User: The target is a bacterial arsenate reductase, an enzyme that converts arsenate to arsenite.

Its sequence is: MILLHNPRCSKSRQALAILEERGCDFQTRLYLEEPLSKSELQEILGFLSMEPSELVRKGEQAYKDGNLKSSTEEEILDAMLIEPKLIERPILVVSGKAVVGRPPENVLELIS

The starting minibinder, 75 residues long, is: DIEYLIRIVERLLDVLDRIVDRLEKRIYRNTPDPEERQIEENRVEDIDERIAVILYRLLRRLRREERRERERRQQ

Where do they meet?

Reply: At a largely positive site that includes target helix residues S10, K11, R13 and Q14 and loop residues P7, R8, C9, R57, R89 and R102. Binder helix 1 lies against the helical part, and helix 2 also reaches the loops. All structures and binding outcomes here are computed, not measured. Each variant is compared with the parent, the best design so far.

User: On helix 2, R43 has no lasting target contact and Y56 rests against target P7. Should R43Q+Y56M be avoided?

Reply: No, it boosts predicted binding and becomes the parent. Q43 also lacks a partner, M56 only grazes target P7, and binder N42 now meets target G59. These contacts don't clearly explain the gain, and neither edit is isolated.

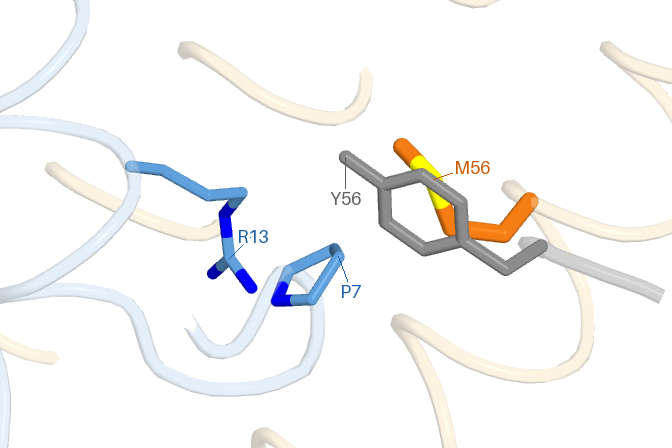
Y56M near target P7 and R13, with the old side chain gray, the new one orange and target residues blue. Each close-up shows one of several predicted models, with close polar atoms joined by dashes; some don't hold up in repeat predictions, and the text doesn't count them.

User: Also on helix 2, E49 forms salt bridges with target R8 and K85, while E66 has no steady partner. If we make E49D+E66R, do we lose affinity?

Reply: Yes, predicted affinity falls. D49 keeps target R8 but loses K85. Its shorter reach may matter, though the charge reversal at binder position 66 could also contribute.

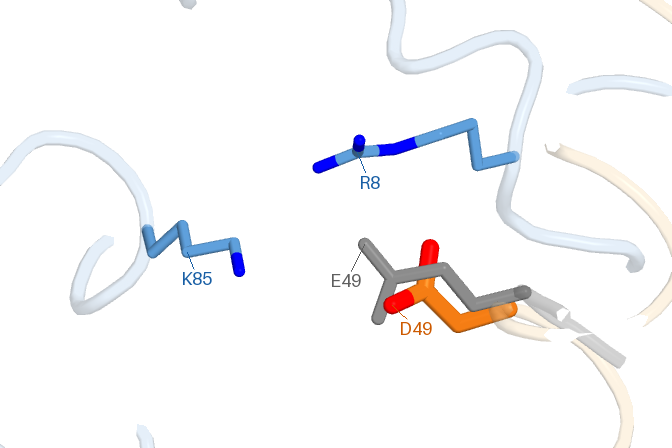
E49D with target R8 and K85.

User: Along helix 2, N42 hydrogen-bonds to target G59 and A52 touches target R8. Binder D48 contacts target C9, bonds to the S10 backbone and pairs with R13. Is N42Q+D48Q+A52L stronger or weaker?

Reply: Weaker, as modelled. The pose shifts: Q42 engages target R57, K58, G59 and E88, L52 stays against target R8, and Q48 merely brushes it. Helix 1 loses contacts with target S10, R13 and Q14, which may outweigh the additions.

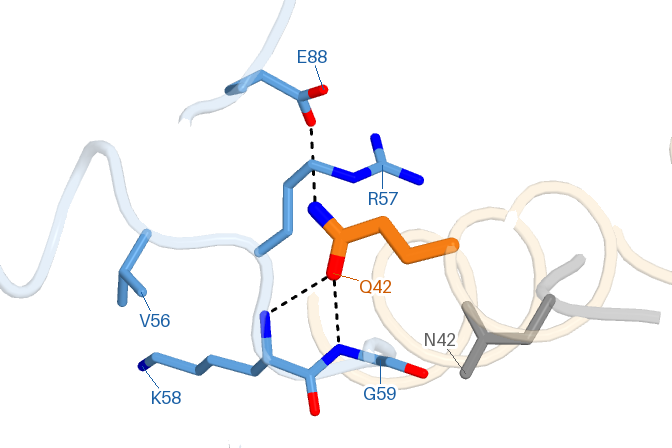
N42Q with target V56, R57, K58, G59 and E88.

User: E45, on helix 2, forms salt bridges with target R57, R89 and R102. Should N42Y+E45Y+E49W, which also changes the partners of target G59, R8 and K85, be avoided?

Reply: Yes, predicted binding drops sharply, and no reliable pose emerges. Replacing two acids with bulky aromatics probably suits this positive surface poorly.

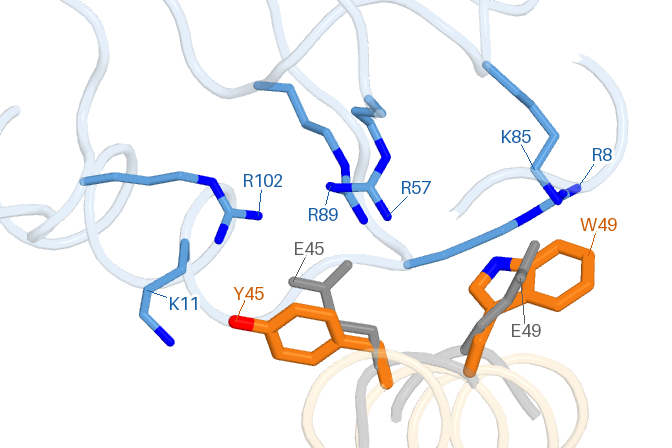
E45Y and E49W laid onto the parent's pose, near target R8, R57, K85, R89 and R102.

User: D21, on helix 1, pairs with target K11 and hydrogen-bonds to Q14. If we change it along with those two arginine-facing acids, in D21E+E45R+E49R, do we lose affinity?

Reply: Yes, expected affinity falls steeply, and the binder cannot be placed with confidence. D21E preserves charge, so repulsion between the new arginines and the target's is the likelier cause.

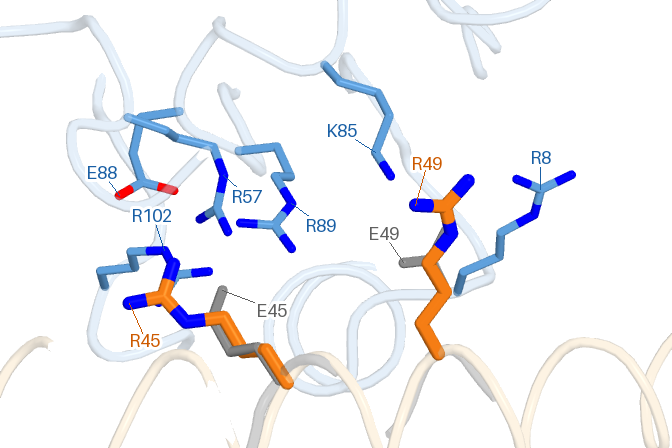
E45R and E49R laid onto the parent's pose, near target R8, R57, K85, R89 and R102.

User: E24, on helix 1, pairs with target K11, E45 holds the target's arginine cluster, and M56 grazes target P7. Pick the word for E24K+E45F+M56E: stronger or weaker?

Reply: Much weaker in the prediction, with a different pose. K24 sits near the like charge of target R8, F45 touches target E33, and E56 meets target H5 and P7. Losing salt bridges on both helices plausibly unseats the binder.

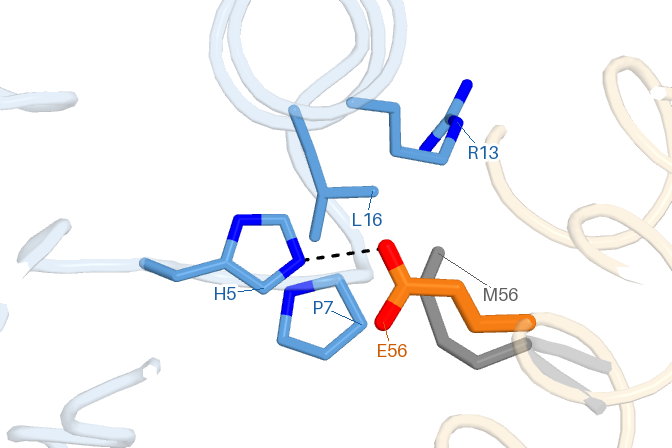
M56E near target H5 and P7, with the parent laid onto the new pose.

User: On helix 1, L13 leans on target R13, and D21 engages target K11 and Q14. Should L13M+D21R be avoided?

Reply: Not necessarily; it's predicted to be neutral, so the parent stays. M13 still touches target R13, while R21 keeps target Q14 and trades K11 for E105. One salt bridge may compensate for the other. Binder N42 also stops resting against target G59.

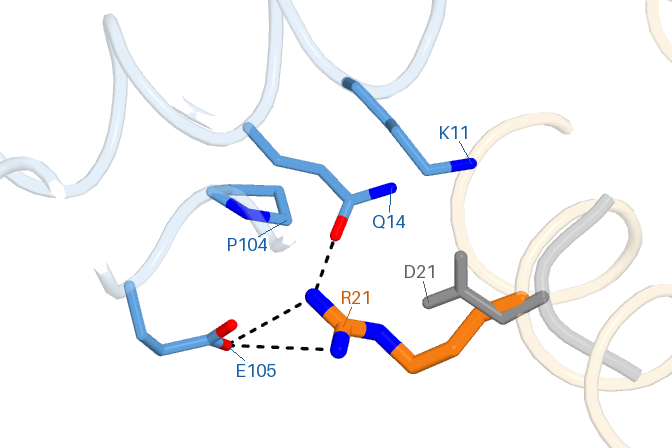
D21R with target K11, Q14, P104 and E105.

User: If we make D48Q alone, changing the partner of target C9, S10 and R13, do we lose affinity?

Reply: Yes, computed affinity falls. Q48 bonds to the target's R8 backbone instead. Binder E35 and Q38 reach target K58, but binder L13 and V20 lose their contacts, suggesting that helix 1 sits less well.

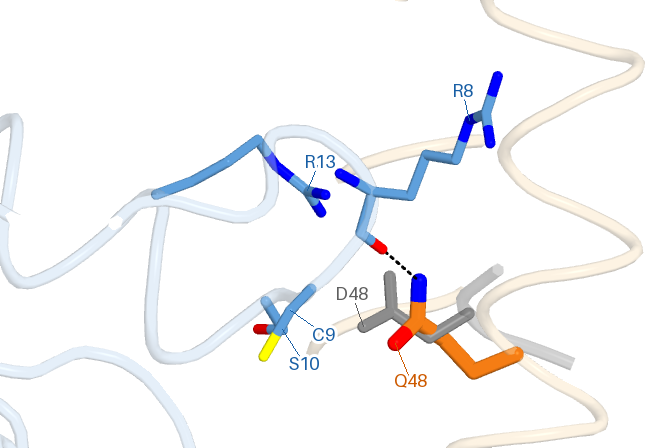
D48Q with target R8, C9, S10 and R13.

User: With proline replacing that same aspartate, is D48P stronger or weaker?

Reply: Neither; predicted binding is about equal. P48 has no steady partner, the pose shifts, and binder E49 loses its salt bridges. New contacts, from binder D17 to target S10 and from binder E35 and I39 to target K58, may compensate.

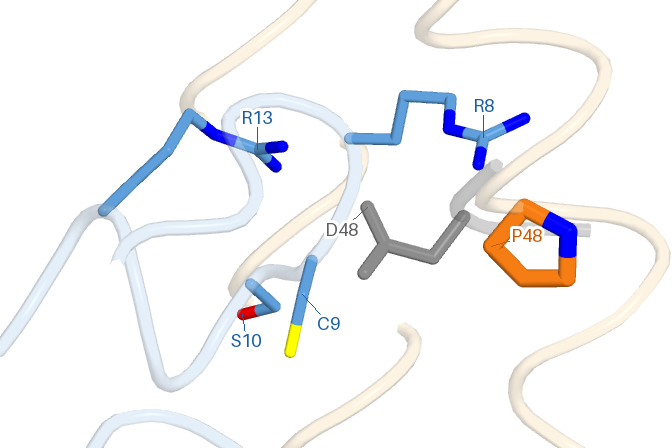
D48P with target R8, C9, S10 and R13.

User: Should D48S, putting a small polar residue there, be avoided?

Reply: Not necessarily; it's modelled as neutral, and the parent is unchanged. S48 holds no lasting contact and binder E49 again loses its bridges, while binder E35 and Q38 meet target K58. The aspartate's contacts appear dispensable when others form.

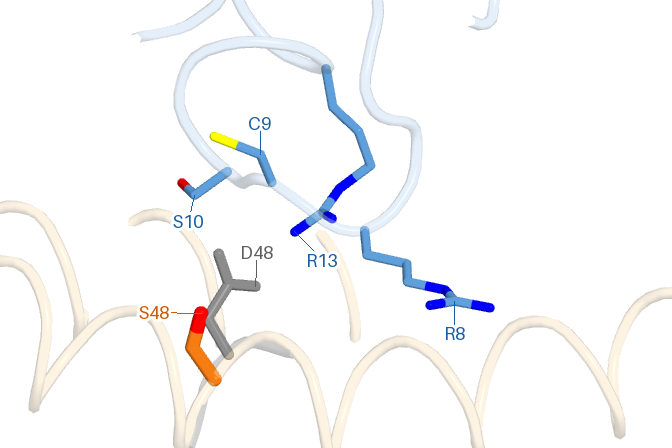
D48S with target R8, C9, S10 and R13.

User: D17, on helix 1, bonds to target S10, pairs with R13 and touches Q14. If we edit it together with the arginine-facing acids, in D17Y+E45D+E49Q, do we lose affinity?

Reply: Yes, affinity is predicted to fall. Y17 lies against target S10, Q14 and P104, D45 keeps the arginine cluster, and Q49 makes only glancing contacts. Binder V20 and D21 lose their partners. The missing charges at binder positions 17 and 49 are plausible causes, though neither is isolated.

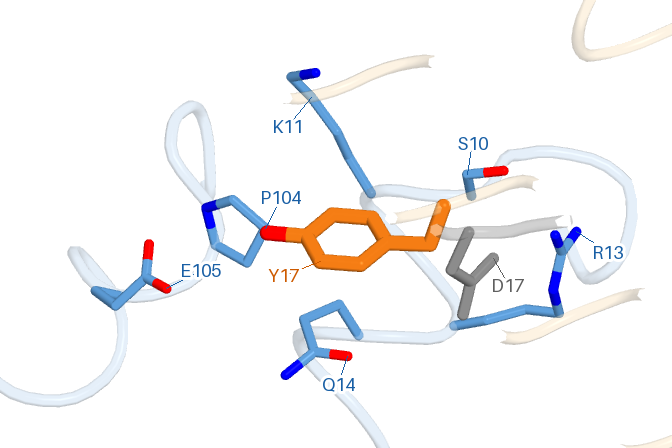
D17Y with target S10, R13, Q14 and P104 among its neighbours.

User: Should D48N, swapping the acid beside target S10 and R13 for its amide, be avoided?

Reply: Yes, predicted binding drops greatly. N48 hydrogen-bonds to target R13 and the R8 backbone, and binder E49 loses its bridges. Lost charge and bridges can't be the whole reason, since serine and proline are tolerated. Both amides bond to the target's R8 backbone, perhaps favoring a poorer arrangement.

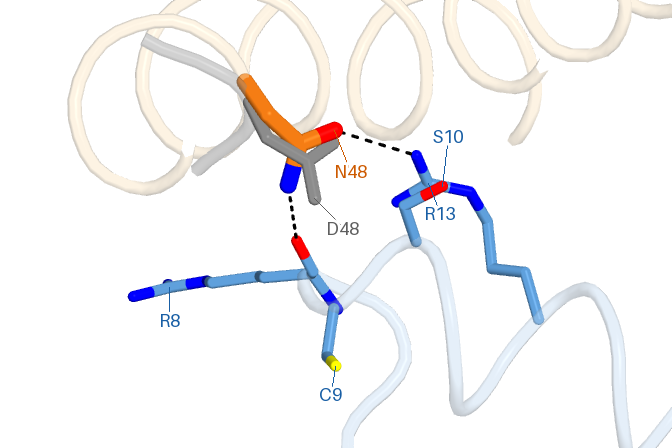
D48N with target R8, C9, S10 and R13.

User: If we make E45K alone, at the partner of target R57, R89 and R102, do we lose affinity?

Reply: Yes, modelled affinity plunges, leaving no trustworthy pose. The arginines that attract glutamate probably repel lysine.

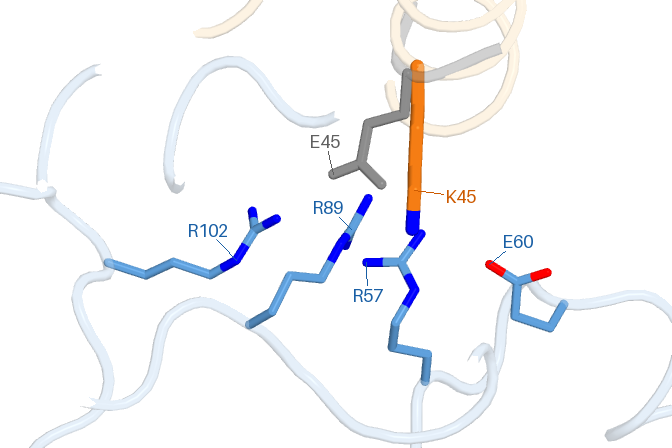
E45K laid onto the parent's pose, near target R57, E60, R89 and R102.

User: On helix 2, E49 pairs with target R8 and K85, V53 touches target R8, and L55 has no steady contact. Is E49D+V53A+L55P stronger or weaker?

Reply: Stronger by prediction, and it becomes the parent. D49 keeps the salt bridge to target R8 and adds a backbone hydrogen bond, A53 still touches that arginine, and binder R60 now pairs with target E33. Smaller side chains and a helix-bending proline may adjust the fit. E49D also appears in a weaker-predicted variant, so it can't take the credit alone.

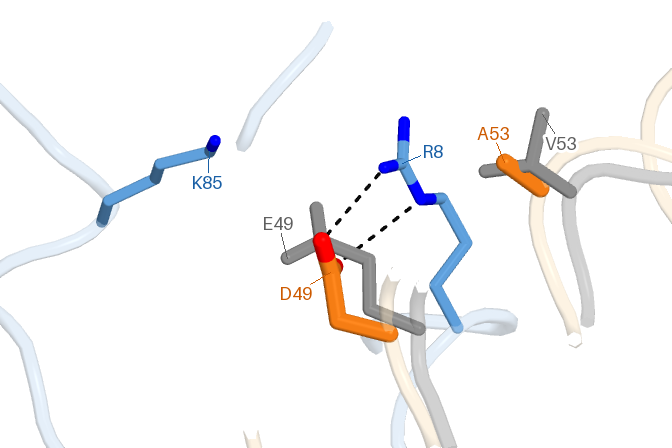
E49D and V53A with target R8 and K85.

User: In this parent, E45 still bridges the target's arginine cluster. Should E45Y be avoided?

Reply: Yes, computed binding drops heavily. Y45 manages only a hydrogen bond to target R102, apparently a poor substitute for a negative charge shared among the arginines.

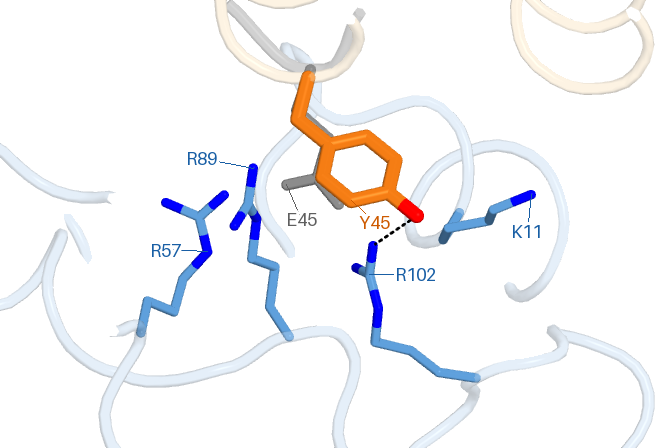
E45Y with target K11, R57, R89 and R102.

User: M56 now rests against target P7. If we make M56I, do we lose affinity?

Reply: No, we gain predicted affinity, and this becomes the parent. I56 contacts both P7 and R8 of the target. Its branched, less flexible side chain may fit that loop more snugly.

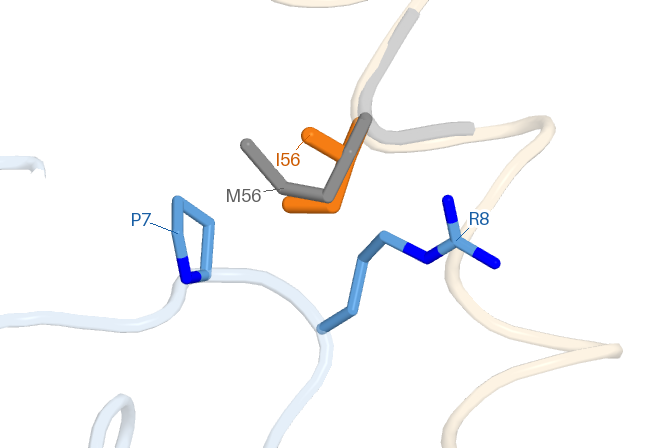
M56I with target P7 and R8.

User: D46, on helix 2, has no lasting target contact. Is D46S stronger or weaker?

Reply: Neither; expected binding is about equal, so the edit isn't kept. S46 also lacks a partner, which probably explains the indifference.

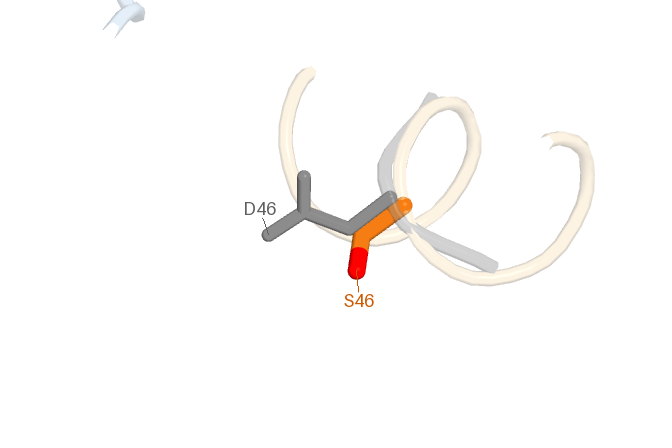
D46S, with no target residue close enough to draw.

User: Which design is best overall?

Reply: The one carrying R43Q+E49D+V53A+L55P+Y56I relative to the start. It is predicted to bind far better, with a confidently modelled interface.

Its sequence is: DIEYLIRIVERLLDVLDRIVDRLEKRIYRNTPDPEERQIEENQVEDIDDRIAAIPIRLLRRLRREERRERERRQQ

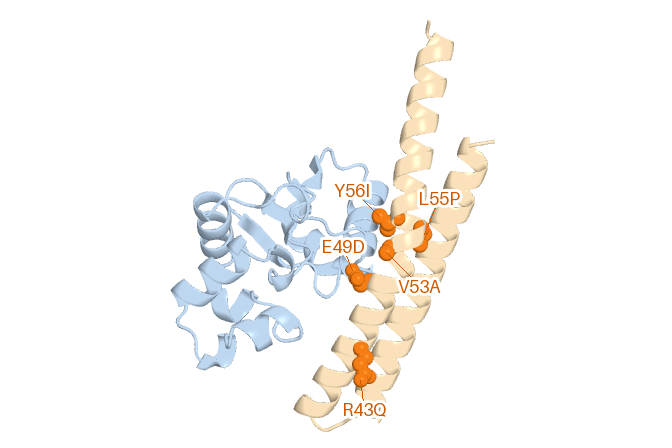
The final complex, with the target pale blue, the binder pale orange and side chains that differ from the start as orange spheres.

User: What does this target want from a binder?

Reply: Above all, the predictions favor an acid at binder position 45, facing target R57, R89 and R102. Around target P7 and R8, they favor binder D49, small A52 and A53, and branched, hydrophobic I56, with binder R60 reaching target E33. The support for D49 and A53 comes only in combination with P55. On helix 1, acidic D17, D21 and E24 and nonpolar L13 and V20 cover target S10, K11, R13 and Q14, although L13M+D21R is tolerated.

The predictions argue against positive or aromatic residues at binder position 45, and against amides at 48, where aspartate, serine and proline fare about equally. A close chemical resemblance, as in D48N, does not make an edit safe.